A binder for this site on a bacterial alpha-ketoglutarate-dependent dioxygenase of the AlkB family faced two chemical tasks: to cover a broad surface of largely nonpolar strand residues, and to supply hydrogen-bond partners for the backbone along its edges. All structures and binding outcomes described here were computed, and none was measured in an assay.

Target sequence: MNWYRDGQDYINWHTDAEKSLGKNPIIGSVNFGATRKFQLRRIDDNNEKIEMPFSHGTLLVMGGETQHRWQHSVPKESKVKQARFNLTFRVITSDL

Starting binder, 85 residues: SPAYLVLEDPDGSERLGAVPASDFPAVRRFRALLRSPAREEIARLKEASAAAPPRRARRYARRIDRILRRFGLEPAGDPTLQVVR

Modelled complex:
């Protein structure tokens, strides 16, 4: 769960594999508030990138080998003045 | 298995993905949460948590956890300690 006060708050390239107990976790993430750029890059070729807006109410699903093949980030956006709140969740461990 | 990346906007339209989101049983639970009144309650709790002292923010985080559990979900990571800078 992340709180970005404005566009100066950011998170660098990372994976959620360290936060997950599963081999190939299925992770849901939803944004509230400001739209922020969401970036993905391949671990084995950092020039292979995807960028998209991650807006209020949009659901992101990351599954399969995503956490093993891609990093993701929310870059700085100096012109964004509104806060962003993120909720990240998965299927409850007892059901896995 | 391949990597799956799917974005679903509030109107239900999907972007990206090698495999449709409907192929993931977990997505049914995600959608159930987001299509219920609980979505708005979570948004209010997260906004309130940002303005709150740490003790109260932890209480809001526990309420969000209880909501998620009603949908068979749980937080991925520590929801109260992820201050991005």
């Amino acid at each position: 769960m992340n709180w970005y006060r404005d566009g100066q708050d950011y998170i660098n390239w990372h994976t959620d594999a360290e936060k997950s107990l599963g081999k190939n976790p299925i992770i849901g993430s939803v944004n509230f508030g400001a739209t922020r750029k969401f970036q993905l890059r391949r671990i084995d070729d950092n020039n292979e990138k995807i960028e998209m807006p991650f807006s209020h109410g949009t659901l992101l699903v990351m599954g399969g080998e995503t956490q093993h093949r891609w990093q993701h980030s929310v870059p700085k956006e100096s012109k964004v003045k509104q806060a962003r709140f993120n909720l990240t969740f998965r299927v409850i461990t007892s059901d896995l | 298995s391949p990597a799956y990346l799917v974005l679903e906007d509030p109107d239900g339209s999907e972007r990206l993905g090698a495999v449709p989101a409907s192929d993931f049983p977990a997505v049914r639970r995600f959608r159930a949460l987001l299509r219920s009144p609980a979505r708005e309650e979570i948004a209010r709790l997260k906004e309130a948590s940002a303005a709150a002292p740490p003790r109260r923010a932890r209480r809001y985080a526990r309420r969000i956890d209880r909501i998620l559990r009603r949908f068979g979900l749980e937080p991925a990571g520590d929801p109260t300690l992820q201050v991005v800078r």

Target residues are identified as such, and all others belong to the binder. In the starting model, Y4, V6 and E8 paired with target G63, V61 and L59, while G72, E74 and A76 paired with target I92, R90 and T88. Helices covered the surface between these edges. Each variant was built on and compared with the working design, the best obtained up to that point.

## Variant 1

E8->M + P10->T + L73->D + Q82->Y altered both edges. E8 had paired with target L59, P10 had touched target G57, and L73 had rested on target F89 and V91. Q82 had no persistent partner.

Our calculations indicated that the combination strongly disfavored complex formation, and it was discarded. No reliable binding geometry emerged. Placing aspartate against nonpolar residues was a plausible cost, although no substitution could be singled out.

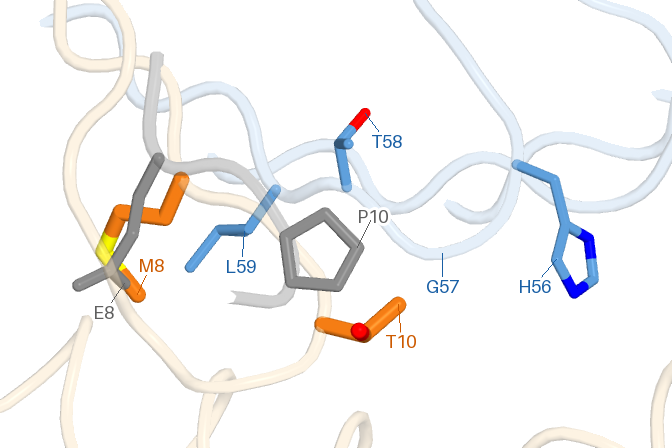
E8->M and P10->T near target G57 and L59, with old side chains in gray, new ones in orange and target residues in blue. Only one of the repeated predictions is pictured each time, with dashes for its possible hydrogen bonds; the discussion ignores those that don't recur across predictions.

## Variant 2

Q82->M changed only a loop residue that lacked a regular target contact.

Predicted affinity sank far below that of the working design, which was retained. M82 found no partner either, while P2, K46 and E74 each lost a hydrogen bond to the target backbone. The local contacts did not explain the effect.

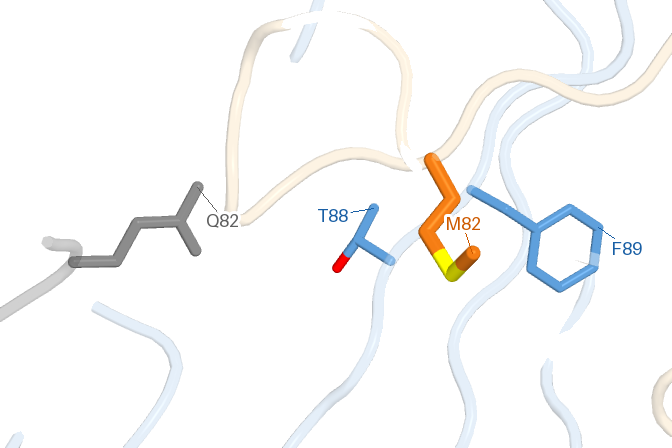
Q82->M near target T88 and F89, with the old binder superimposed on the new pose.

## Variant 3

A3->S + I64->T + E74->S + V84->I came next. A3 had touched target T66, I64 had grazed target L87, and V84 had met target Y10. Besides its backbone pairing, E74 had formed a salt bridge with target R90 and hydrogen bonds with target T93.

The modelled association was much weaker, and the variant was dropped. I84 gained contacts near the target's N-terminus, but S74 lost the salt bridge and the bonds to target T93. Serine's short reach may have contributed.

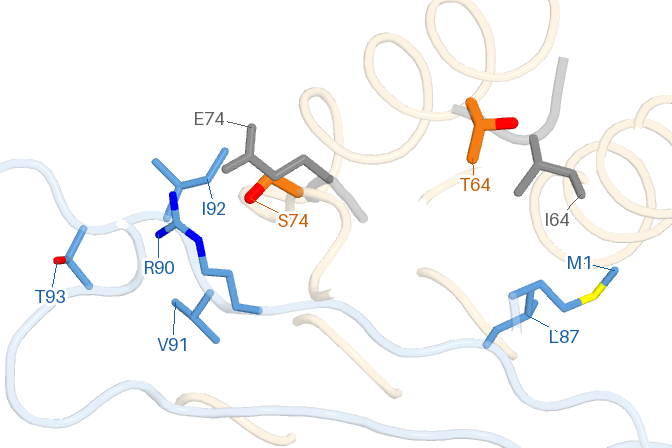
E74->S and I64->T with target L87, R90, I92 and T93.

## Variant 4

S1->N + R15->V + G72->W + R85->K included two residues, S1 and R15, that had only brushed the target. G72 had paired with target I92, and R85 had formed a salt bridge with target D9.

On computed evidence, the set seemed to hurt binding severely and was rejected. The complex could not be modelled with confidence. Tryptophan may have been unable to adopt glycine's backbone geometry, but that change was not tested alone.

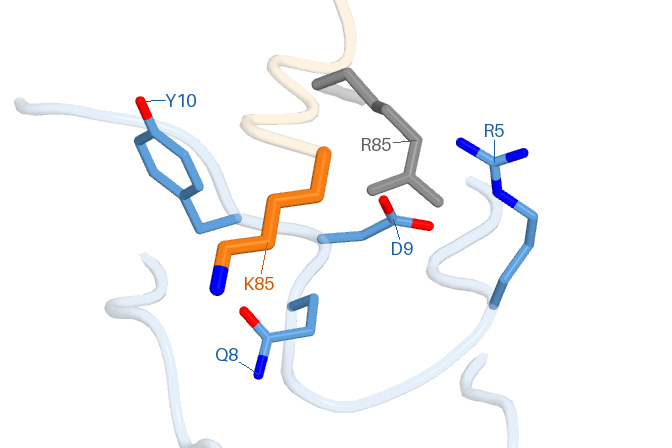
R85->K near target R5 and D9, with the variant superimposed on the earlier design's pose.

## Variant 5

V27->P replaced a first-helix residue that had lain against target V61.

With proline in place, predicted binding fell, so valine stayed. P27 touched target I26 and V91 instead, and neighboring A26 lost its contact with target I26. Proline lacks an amide hydrogen and probably distorted the helix.

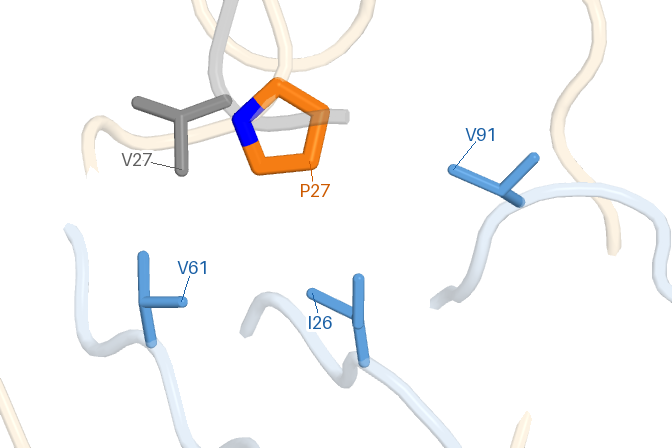
V27->P with target I26, V61 and V91.

## Variant 6

L33->M exchanged a branched side chain for a linear one where the first helix met target F89.

Binding was expected to be much poorer, and leucine was kept. M33 still touched target F89, although I42 lost contact with target F32. The more flexible methionine may have supported the surrounding packing less well.

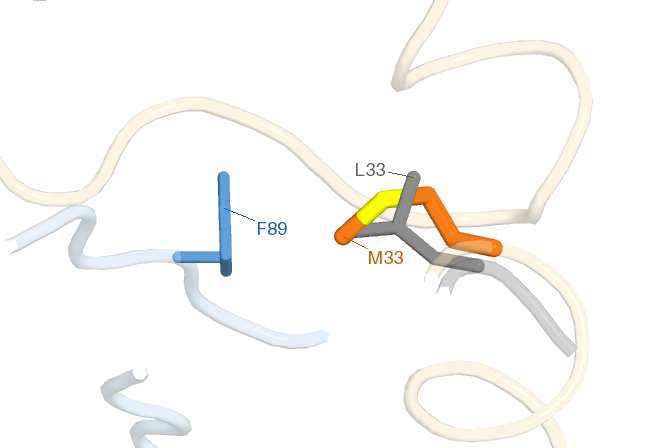
L33->M beside target F89.

## Variant 7

A3->P + R39->M + K46->L + L81->E included two changes in the second helix. There, R39 had lain on target F32, and K46 had touched target F85 and hydrogen-bonded to the backbone of target N86. A3 had contacted target T66, while L81 had no consistent partner.

Our calculations indicated that the combination favored complex formation, and it became the working design. P3 reached target L40, I50, T66 and W70. M39 stayed on target F32, L46 covered target M1, F32 and F85, and E81 remained unpartnered. Nonpolar side chains plausibly suited the aromatic patch better than charged ones, and proline's ring added packing, but the individual contributions were unresolved.

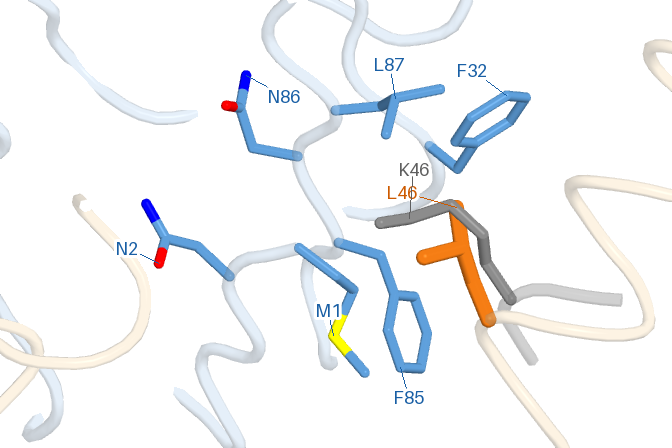
K46->L with target M1, F32, F85 and N86.

## Variant 8

L7->K + L16->R + F24->V + E74->G altered several packing positions. L7 had touched target M52, T58 and L60, L16 had shared target M52, and F24 had met target I26 and V61. E74 had engaged target R90, I92 and T93.

Predicted affinity dropped far below the working design's, and none of these changes was kept. K7 preserved its contacts and added a hydrogen bond to the backbone of target P53, but R16 and V24 disengaged, and G74 retained only backbone pairing. The combined losses probably outweighed the new bond.

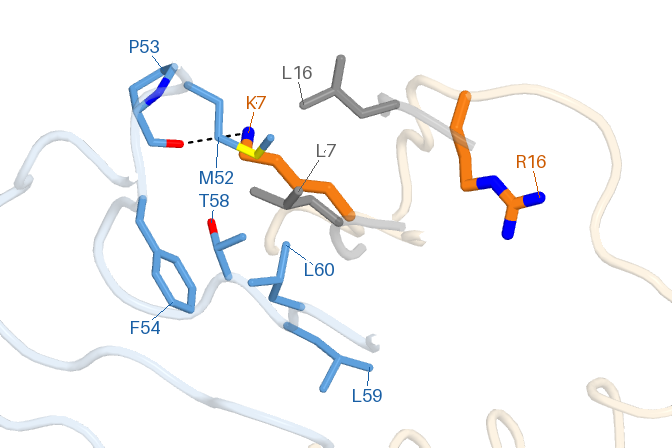
L7->K and L16->R with target M52, P53, T58 and L60.

## Variant 9

A43->F enlarged a second-helix residue that had sat against target F32.

The modelled interaction was far weaker, so alanine remained. F43 additionally reached target H56 and F85, but contacts were lost at P3, F30 and L73. The ring may have acted as a wedge, disturbing the fit elsewhere.

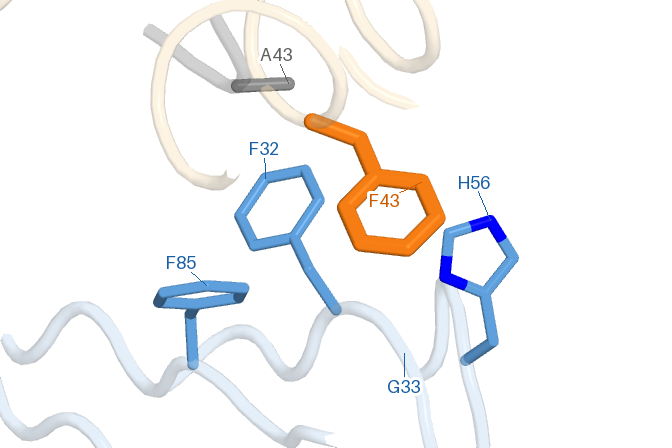
A43->F with target F32, H56 and F85.

## Variant 10

L7->V + D9->T + T80->F + Q82->W changed the first strand and the C-terminal loop. L7 had contacted target M52, T58 and L60, and D9 had hydrogen-bonded to target T58. T80 and Q82 had made little or no contact.

The set appeared very damaging to predicted binding and was abandoned. V7 reached only target L60, and T9 lost the hydrogen bond. The pose shifted, with F80 and W82 pairing along target T88 and R90. The loop may have competed for an edge that the binder already occupied.

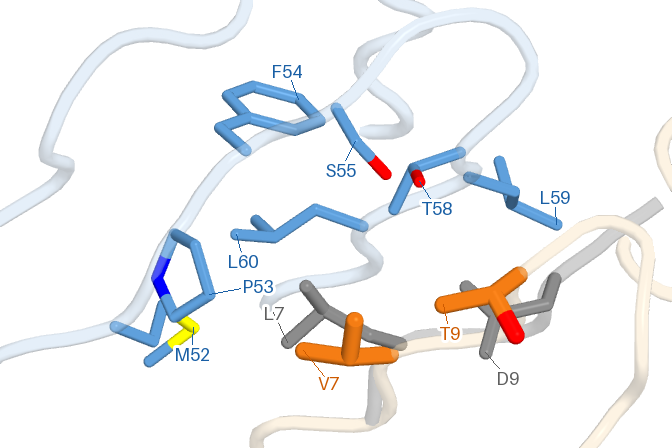
L7->V and D9->T with target M52, S55, T58 and L60.

## Variant 11

L34->I + L46->Y + L73->S + A76->I changed four nonpolar contacts. L34 had touched target L59, and L46 had covered target M1, F32 and F85. L73 had lain along target F89 through V91, and A76 along target T88 through R90.

With these substitutions, computed binding fell sharply, and the working design stood. I34 kept its partner, Y46 traded target M1 for L87 and a hydrogen bond to N86, and I76 added target D16 and I27. S73 made only glancing contact, a likely but unisolated source of the loss.

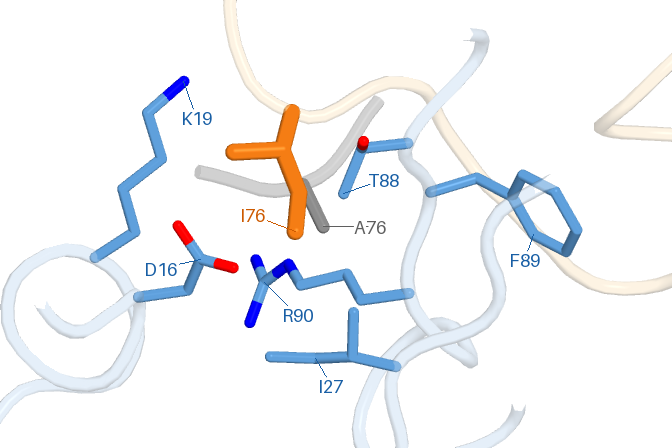
A76->I with target D16, I27, T88, F89 and R90.

## Variant 12

A26->L lengthened a first-helix residue whose only partner had been target I26.

Binding was likely to be poorer according to the model, and alanine was retained. L26 spread onto target I27, G28, F89 and R90, while V27 lost target V61. Since F30 already covered that surface, crowding was a reasonable explanation.

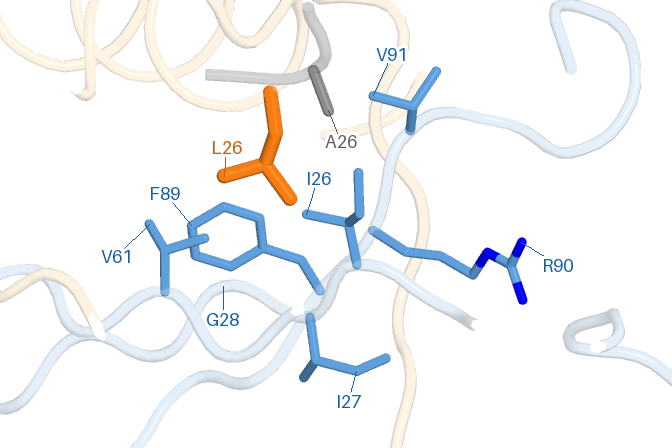
A26->L with target I26, I27, G28, F89 and R90.

## Variant 13

L46->A shortened the side chain that had spanned target M1, F32 and F85.

Our calculations indicated that this greatly disfavored complex formation, so leucine stayed. A46 still touched both target phenylalanines but missed target M1, and E47 lost target F85. A methyl group was probably too small to fill the patch.

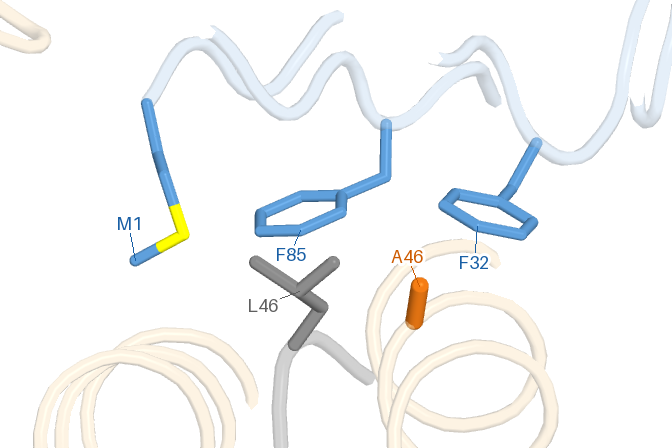
L46->A with target M1, F32 and F85.

## Variant 14

V19->I added one carbon to a loop residue that had made no lasting target contact.

Predicted affinity rose above that of the working design, and the substitution was carried forward. I19 reached target V61. The extra length apparently closed a small nonpolar gap while preserving valine's branching.

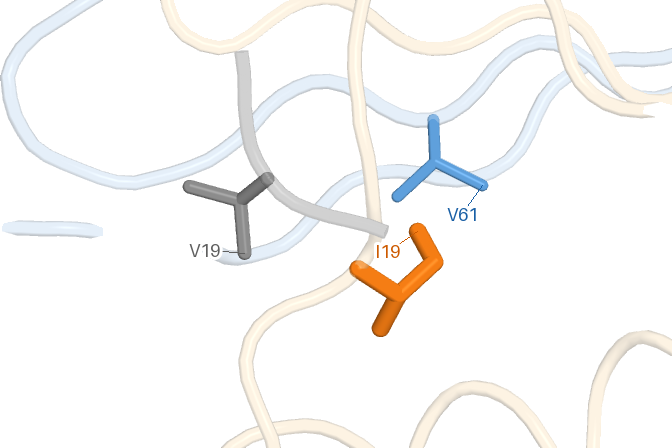
V19->I beside target V61, with the old binder superimposed on the new pose.

## Variant 15

D23->L removed a charge from a first-helix residue that had touched target I26.

The computed association was weaker, and aspartate was kept. L23 gained no new partner, while I19 lost target V61. Aspartate often stabilizes the start of a helix and may have helped position the preceding loop.

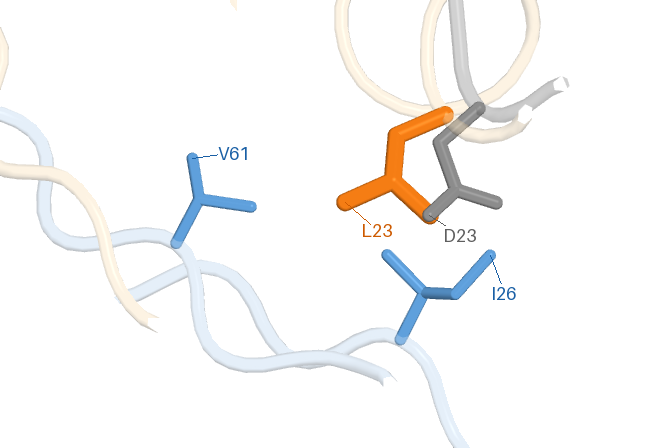
D23->L with target I26 and V61.

## Variant 16

E81->L restored the starting residue. In the current model, E81 had hydrogen-bonded to target H14 but had also approached the like charge of target D16.

The reversal seemed neutral for predicted binding, and the working design kept glutamate. L81 turned to target M1, W3 and F85. The loop evidently had comparable arrangements available, suggesting that L81->E had contributed little to the earlier gain.

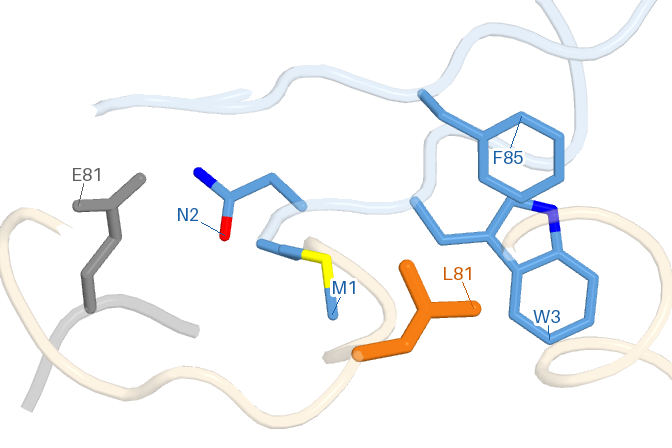
E81->L with target M1, W3 and F85, the old binder superimposed on the new pose.

## Variant 17

E74->L changed a residue that had paired with target R90, touched target I92 and hydrogen-bonded to target T93.

With leucine in place, modelled binding fell steeply, so glutamate remained. L74 preserved the pairing and packing but lost the bonds to target T93. Serine and glycine had lost them too, pointing to a need for the carboxylate.

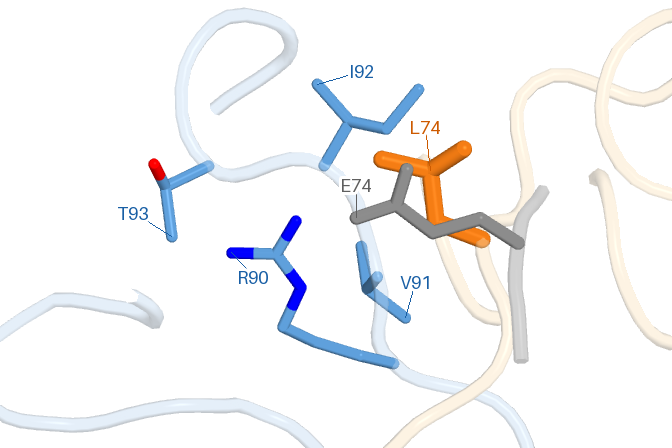
E74->L with target R90, I92 and T93.

## Variant 18

L73->R introduced a charge where leucine had lain on target F89, R90 and V91.

Binding was expected to be far poorer, and the variant was set aside. R73 retained only target F89. Consistent with the aspartate and serine variants, this surface appeared to need a nonpolar partner.

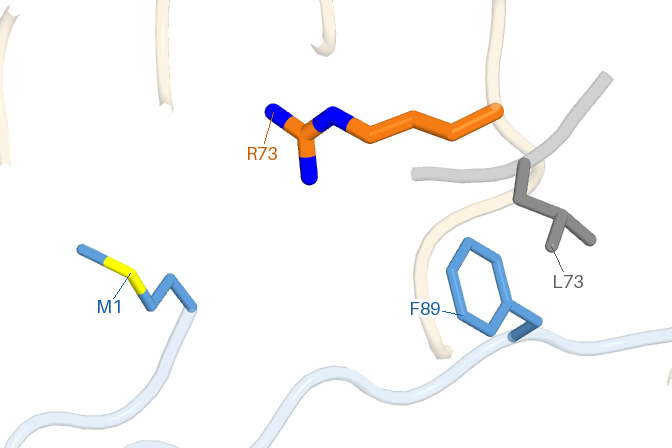
L73->R with target M1 and F89, the old binder superimposed on the new pose.

## The resulting design

Variant 14 was best overall, carrying A3->P + V19->I + R39->M + K46->L + L81->E. Its predicted binding far exceeded that of the starting binder, and its interface was modelled with confidence.

Final sequence: SPPYLVLEDPDGSERLGAIPASDFPAVRRFRALLRSPAMEEIARLLEASAAAPPRRARRYARRIDRILRRFGLEPAGDPTEQVVR

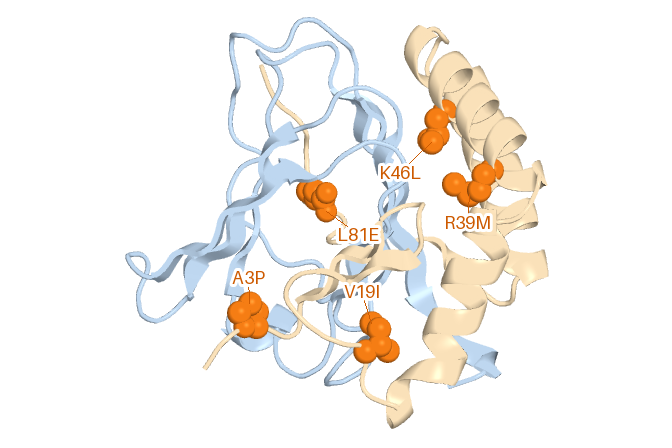
The final complex, with the target in pale blue, the binder in pale orange and side chains differing from the start as orange spheres.

The predictions favored a binder that paired with both target edges, L59 to G63 and T88 to I92, and placed closely fitted nonpolar side chains between them. Single substitutions supported leucine at 33 and 73 against target F89, leucine at 46 against target F32 and F85, and isoleucine at 19 and valine at 27 near target V61. Position 74 favored glutamate, able to hydrogen-bond to target T93, and position 23 favored aspartate over leucine. P3 and M39 were supported only as part of a group, L7 and D9 were changed only in groups, and the broadly contacting F30 was never varied.

The predictions argued against bulk at 26 and 43, proline at 27, truncation at 46, polar residues at 73 and replacement of Q82. Additional contacts were associated with better predicted binding when they filled a gap and left the surrounding fit largely intact.